The target is 5-hydroxyisourate hydrolase from Actinomycetes, an enzyme of uric acid breakdown. The site spans a short helix and neighbouring strands, where prolines, alanines and a tryptophan lie among acidic side chains.

Target sequence: MTPDQNASHSADQNAGRSTPATISTHVLDAALGRPAADLPLTLTDPDGTAHPLSTDADGRARLPDGAAPGIWTLTFETGPWFAAQDRATFYPSIEVCFEVVAGEHHHVALLLSPFAYTTYRGS

The binder is a 116-residue nanobody, which starts as: QLQLVESGGGLVQAGGSMRLSCAASGTILGALMGWHRQAPGKQRELVAKILTGLTKYDDSVKGRFTISRDNTKNTVYLQMNSLKVEDTAVYYCAATTFTYGYKYYWGQGTQVTVSS

Modelled complex:
Amino acid sequence: MTPDQNASHSADQNAGRSTPATISTHVLDAALGRPAADLPLTLTDPDGTAHPLSTDADGRARLPDGAAPGIWTLTFETGPWFAAQDRATFYPSIEVCFEVVAGEHHHVALLLSPFAYTTYRGS
Amino acid sequence: QLQLVESGGGLVQAGGSMRLSCAASGTILGALMGWHRQAPGKQRELVAKILTGLTKYDDSVKGRFTISRDNTKNTVYLQMNSLKVEDTAVYYCAATTFTYGYKYYWGQGTQVTVSS
């Protein structure tokens, strides 16, 4: 006795085919009221792999490929950045740890001054 | 610790050109790299610095010297053109970065002598 074959065979649809997660940042020099251009940064993925980037003229950077879900760290090289401008800072670096969720965009905003900063999730 | 080793110095006639190299023992991504010089009896002075694509030069070398970096070779260069006798000095490579502990790292220096 042969069971009926269902011609659709759609049971193998891949539940993981959603839009890849994405990561971006925007940095404002809050002391001078300008975008923080040319700020070196590193995104560290959940496997510990470093993805070096820098901010553009508008103070923005974006991971060029999709991001694996998990715990990421964004490290801003604020010490060298302020030193290049002959400005003192309390922060040799700033590290922001955050969780990436599949299918979402993650915008890590930074308002940066030499002796204070604010970070928040933007849209 | 980051180690920096300069090379390319020597004797050159005024009006000539010379290129200095600074090899780093590890990544220079995210580092502020620079060249400084010290003439006999003088204080060490900044010549040029570079962060990513941002450069700054001492006024005495603008238009004659160019700092550049090759991050894949962890190397920084100083191209020196139209050399003058007053450019005679020991040239030092410098770095500041968080990667290796936030401080200034210095090479041992390379002598540049410009003869008239």

Residues are numbered sequentially along each chain, with no antibody numbering scheme. Every structure and outcome here is computed, and none is confirmed by experiment. Each round alters the current lead, initially the starting design, and is compared with it.

What should we expect from Gly30Lys with Leu32Trp, both in the binder's CDR1 loop? Binding is likely to be greatly impaired. Gly30 only grazes the target's Pro40, Glu77 and Pro80, while Leu32 rests on the target helix at Pro80, Ala83 and Ala84. The variant cannot be placed reliably. Crowding is plausible, but either change could be responsible.

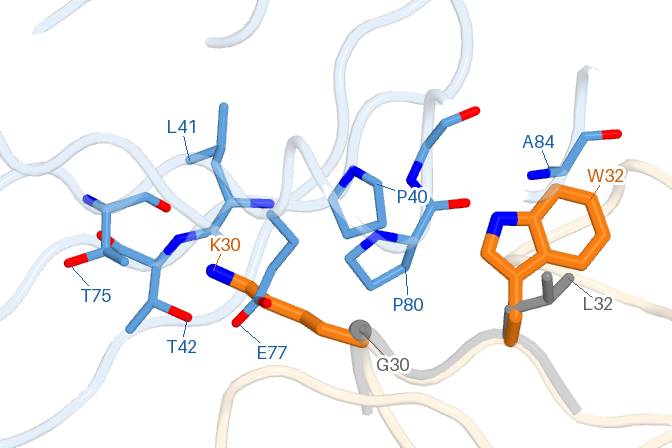
Leu32Trp and Gly30Lys are overlaid on the earlier pose, with old side chains gray, new ones orange, and target residues, including Pro40, Glu77 and Pro80, blue. Each close-up shows one of several predicted models, with close polar atoms joined by dashes; the discussion ignores those that don't recur across predictions.

Does Leu51Asn, in CDR2, make the nanobody bind more tightly? No, the prediction is far weaker binding. Leu51 nestles against the target's Pro40, Pro80, Trp81 and Ala84, and with asparagine no dependable pose emerges. The two side chains are similar in size, which suggests that a polar amide is poorly suited to this nonpolar patch.

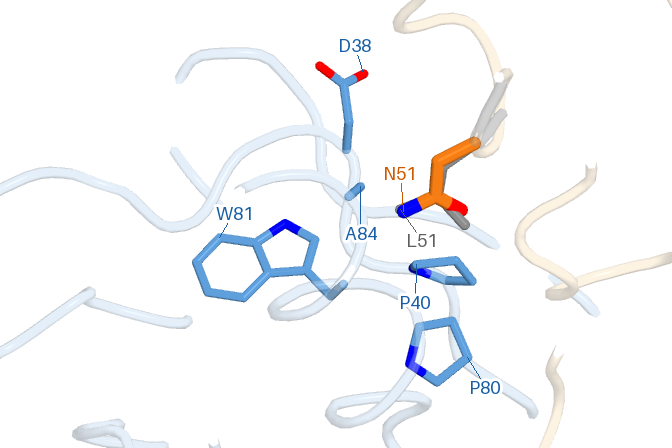
Leu51Asn is laid onto the earlier pose beside target Pro40, Pro80, Trp81 and Ala84.

Would Gly30Val with Lys49Trp keep, gain or lose binding? It is likely to lose a great deal. Lys49, in CDR2, forms a salt bridge with target Asp86, hydrogen-bonds to the backbone of Ala83 and leans on Ala84. Tryptophan cannot supply that charge, though with two changes and no trustworthy pose we cannot divide the blame.

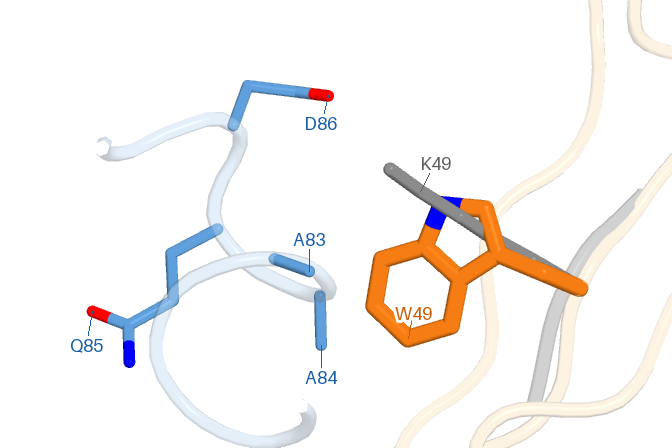
Lys49Trp is overlaid on the earlier pose near target Ala83, Ala84 and Asp86.

Is it true that Gly30Asn with Leu54His would impair recognition? Yes, recognition is predicted to suffer. Asn30 reaches further than glycine, packing against target Pro40 and Glu77 and hydrogen-bonding to Thr42. His54, in CDR2, skims target Asp38 just as leucine does. These contacts do not explain the loss, so added contacts are no guarantee of a better design.

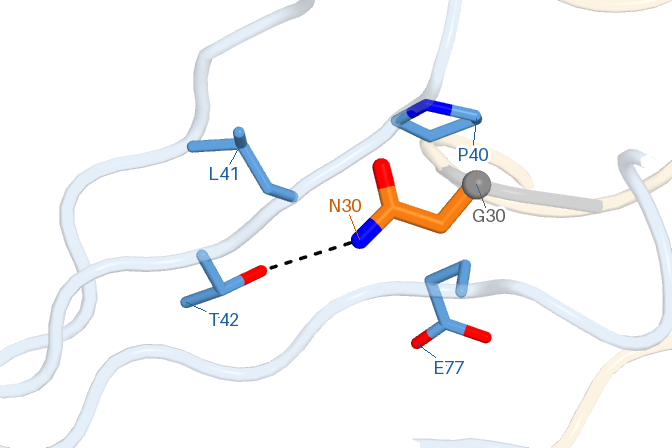
Gly30Asn appears with target Pro40, Thr42 and Glu77.

How should Leu29Phe, in CDR1, compare with the current lead? Binding is likely improved. Leucine meets only the target's Pro52, whereas phenylalanine also covers its Pro40, Leu41 and Leu53. The broad ring probably buries more nonpolar surface across these strands. This variant becomes the current lead.

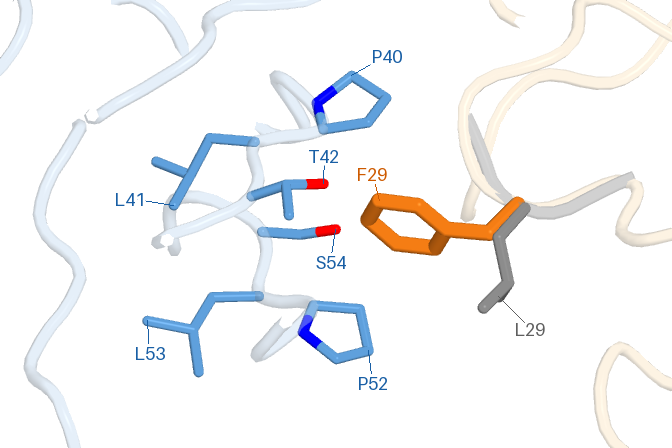
Leu29Phe appears with target Pro40, Leu41, Pro52 and Leu53.

Do Ala31Ile in CDR1 and Thr99Arg in CDR3 tighten binding? Yes, tighter binding is predicted, and both are carried forward. Position 31 has no steady target contact before or after. Thr99 has none either, but Arg99 forms a salt bridge with target Glu77, a plausible source of the gain, although neither change is tested alone. Elsewhere, binder Leu54 picks up target Ala84, binder Phe98 picks up Ala83, and binder Leu32 leaves Pro80.

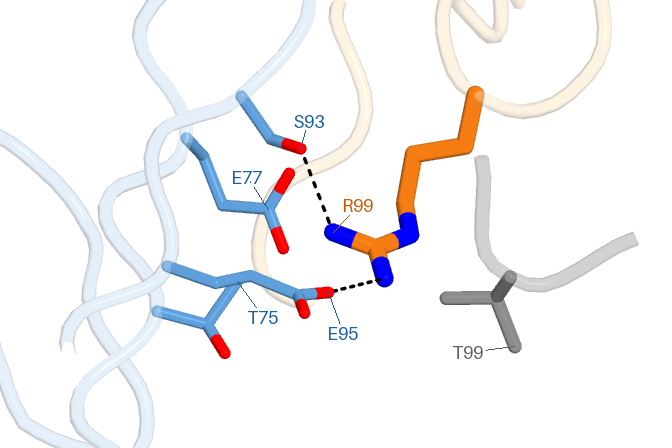
Thr99Arg is shown near target Glu77, Ser93 and Glu95, with the old binder laid onto the new pose.

Is binding kept, gained or lost with Gly30Arg and Leu54Val? Much of it is likely lost. Arg30 gains a salt bridge with target Glu77, while the shorter Val54 keeps target Asp38 but gives up Ala84. Glu77 already has a partner in binder Arg99, so a second arginine may add little. Losing glycine's backbone freedom or leucine's reach could account for the cost.

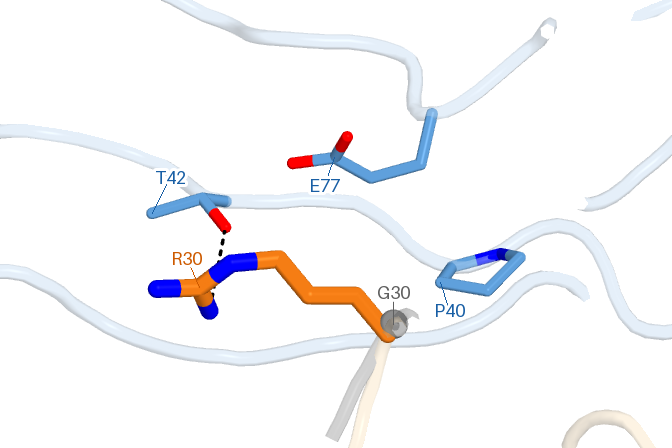
Gly30Arg appears with target Pro40, Thr42 and Glu77.

Would Phe29Leu, Leu51His, Gly53Ala and Tyr102Gly together impair recognition? Yes, severely, according to the prediction, which yields no reliable pose. In the current lead, Gly53 and Tyr102 merely brush target Asp38 and Thr89, respectively. The likelier causes are undoing the favourable phenylalanine and putting polar histidine in place of Leu51, but this round cannot separate them.

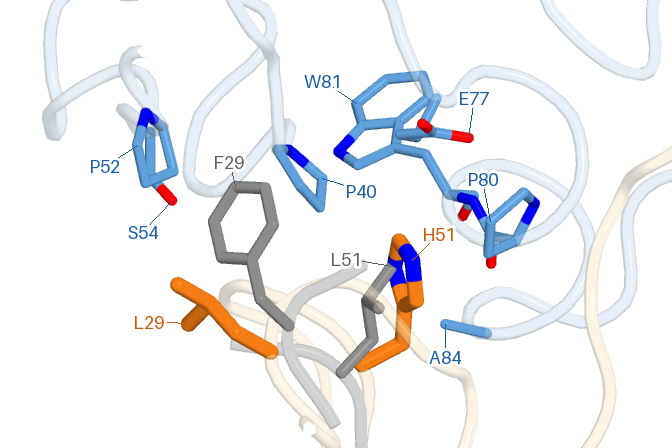
Phe29Leu and Leu51His are overlaid on the earlier pose near target Pro40, Pro52, Pro80 and Trp81.

What is the outlook for Leu51Trp with Arg99Asn? Binding is likely much impaired. The variant has no convincing placement, so we reason from the old contacts. Tryptophan may be too bulky for leucine's place against target Pro40 and the helix, and neutral asparagine cannot form a salt bridge with target Glu77.

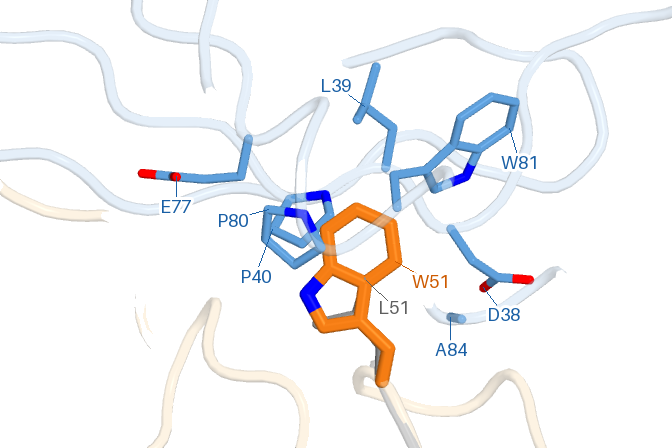
Leu51Trp is laid onto the earlier pose beside target Pro40, Pro80, Trp81 and Ala84.

Does Lys49Trp on its own give tighter binding? No, it is predicted to bind far less tightly. Trp49 still touches target Ala84, but the Asp86 salt bridge and the hydrogen bond to Ala83 disappear, and binder Phe98 loses target Pro92. With the change isolated, we can infer that bulk is no substitute for lysine's charged tip at this end of the helix.

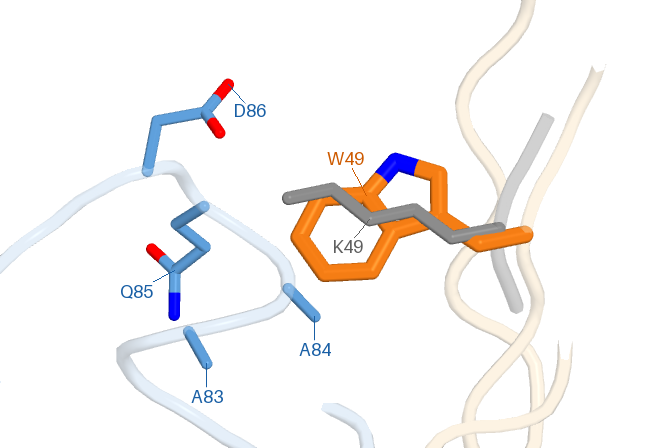
Lys49Trp appears with target Ala83, Ala84 and Asp86.

Will Tyr102Phe, in CDR3, keep, gain or lose binding? It is likely to keep it, and the current lead stays. Although Tyr102 hydrogen-bonds to the backbone of target Gly79 in the starting design, it now only skims Thr89. Phenylalanine makes no lasting contact, and the hydroxyl appears dispensable.

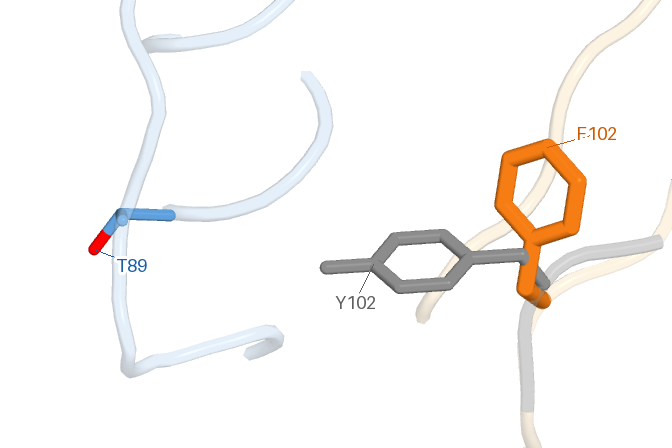
Tyr102Phe appears with target Thr89.

Would recognition suffer under Phe29Tyr, Lys49Asn, Lys56Asn and Arg99Asn? Yes, a large loss is expected, and the pose is uncertain. The asparagines remove both lysines that pair with target Asp86 and the arginine that pairs with Glu77. Lost charge pairing is a reasonable explanation, though tyrosine also brings a hydroxyl to a nonpolar contact.

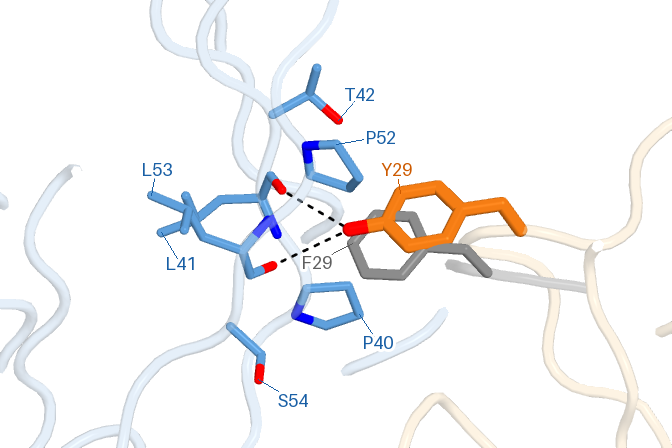
Phe29Tyr appears with target Pro40, Leu41, Pro52 and Leu53.

What should we expect from Leu54Ile, Tyr102Glu, Lys103Arg and Tyr104Thr? Binding is likely improved, and all four enter the current lead. Ile54 retains target Asp38 and Ala84 and adds Trp81, perhaps because its branching fits the surface better. None of the three new CDR3 residues holds a steady target contact, but they could act through loop shape or charge, so isoleucine cannot claim the credit alone.

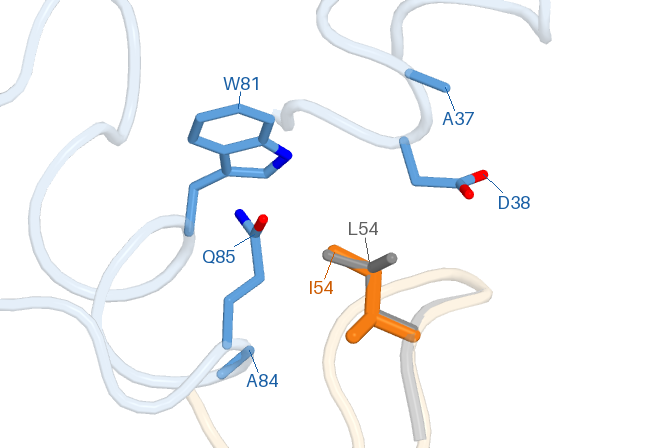
Leu54Ile appears with target Asp38, Trp81 and Ala84.

Does the variant with Phe29Ile and Lys49Tyr bind more tightly? No, far less tightly in the prediction. Ile29 keeps only target Pro52 of the ring's partners. Tyr49 packs against target Ala84 and hydrogen-bonds to its backbone, but forfeits lysine's links to Ala83 and Asp86. Both losses may contribute.

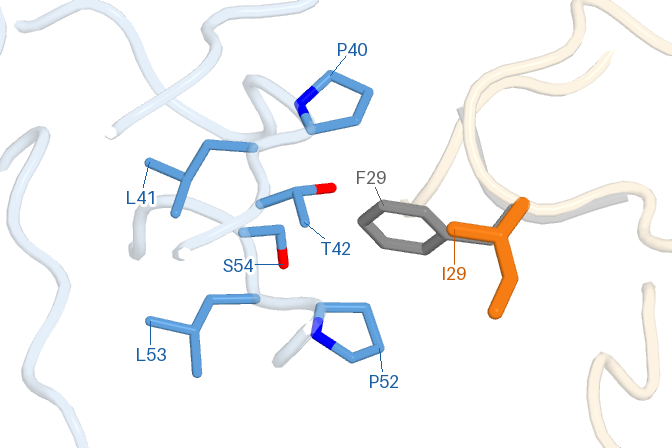
Phe29Ile appears with target Pro40, Leu41, Pro52 and Leu53.

Do Leu32Tyr, Leu51Ile, Gly53Asn and Arg99Lys keep, gain or lose binding? A heavy loss is likely. Tyr32 and Asn53 make much the same contacts as their predecessors, but Ile51 lets go of target Trp81 and Ala84. Arg99 by now engages target Glu77, Glu95 and Ser93, whereas lysine retains only Glu95. Binder Lys49, though unchanged, also loses its contacts. Even conservative changes may disturb a close fit, although none is isolated here.

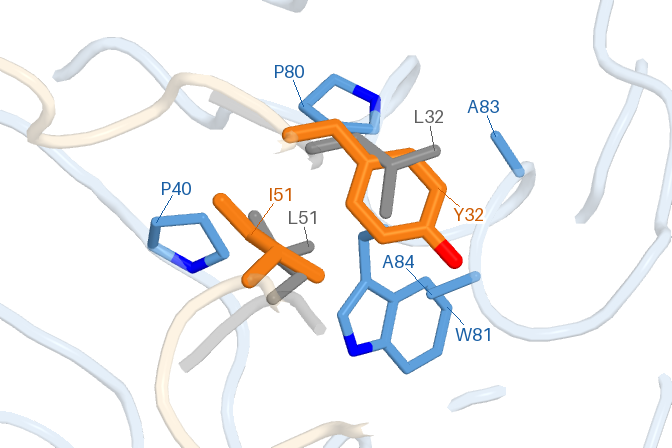
Leu51Ile and Leu32Tyr appear with target Pro40, Pro80, Trp81, Ala83 and Ala84.

Is it true that Lys49Leu, Gly53Arg, Ile54Tyr and Arg99Asn would impair recognition? Yes, it is predicted to weaken. Arg53 gains a salt bridge with target Asp38 and hydrogen bonds to the target's Ser54 and Thr55 backbone. Binder Tyr54 trades target Trp81 for a hydrogen bond to the Ala84 backbone. However, Leu49 scarcely reaches Ala84 and Asn99 holds nothing steadily, so the new bonds apparently fail to repay what is lost.

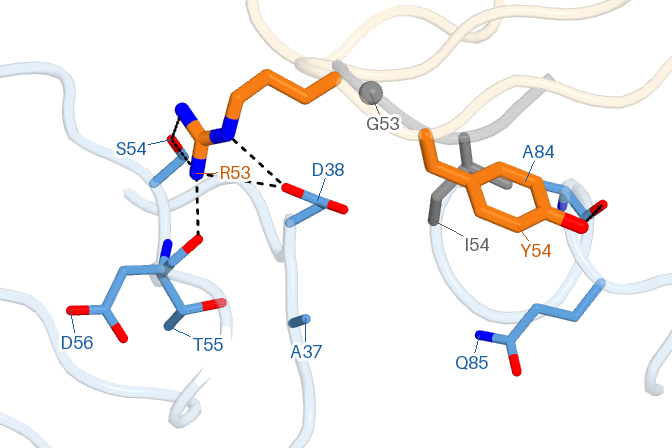
Ile54Tyr and Gly53Arg appear with target Asp38, Ser54, Thr55 and Ala84.

How should Leu32Met with Ile54Met fare? Binding is likely impaired. Met32 keeps target Ala83 and Ala84, while Met54 keeps target Asp38 and Trp81 but exchanges Ala84 for Gln85. These small shifts explain little, though flexible methionines may cost more to hold in place than branched side chains.

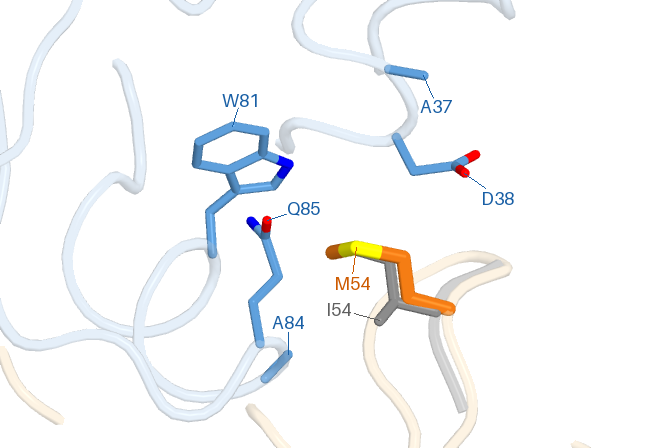
Ile54Met appears with target Asp38, Trp81, Ala84 and Gln85.

The best design overall comes from the thirteenth round and carries Leu29Phe, Ala31Ile, Leu54Ile, Thr99Arg, Tyr102Glu, Lys103Arg and Tyr104Thr. Its interface is modelled with confidence, and its predicted binding is far better than that of the starting design.

Final sequence: QLQLVESGGGLVQAGGSMRLSCAASGTIFGILMGWHRQAPGKQRELVAKILTGITKYDDSVKGRFTISRDNTKNTVYLQMNSLKVEDTAVYYCAATTFRYGERTYWGQGTQVTVSS

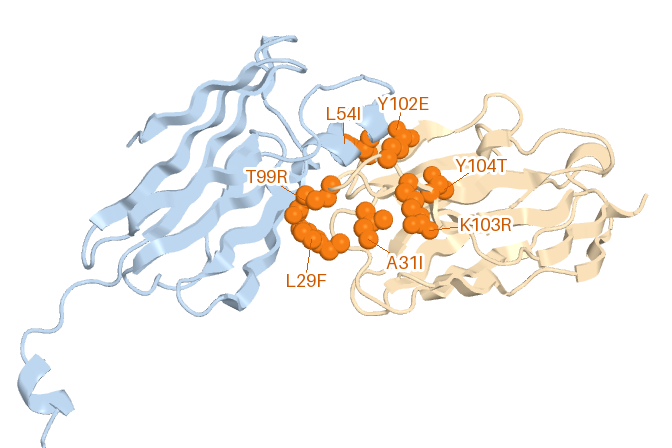
The final complex shows the target in pale blue and the binder in pale orange, with side chains that differ from the start as orange spheres.

So what does this target want from a binder? The predictions favor nonpolar packing flanked by positive charges. The binder's Phe29 spreads a ring over the target strands, its Leu51 fits against target Pro40 and the helix, and its Leu32, Ile54 and Phe98 add packing along that helix, while its Thr52 hydrogen-bonds to the backbone of target Asp38. Binder Lys49 and Lys56 pair with target Asp86, and binder Arg99 with target Glu77 and Glu95. The evidence is cleanest for Phe29, Lys49 and Leu51, whose positions are each tested by a single change.

The predictions discourage a smaller side chain at binder position 29, a polar one at 51, and removing the charge at 49. More tentatively, because those changes come only in combination, they favor keeping Gly30, Leu32 and Arg99 and avoiding a bulkier or differently branched residue at 51. New contacts elsewhere are not expected to make up for giving up the established salt bridges.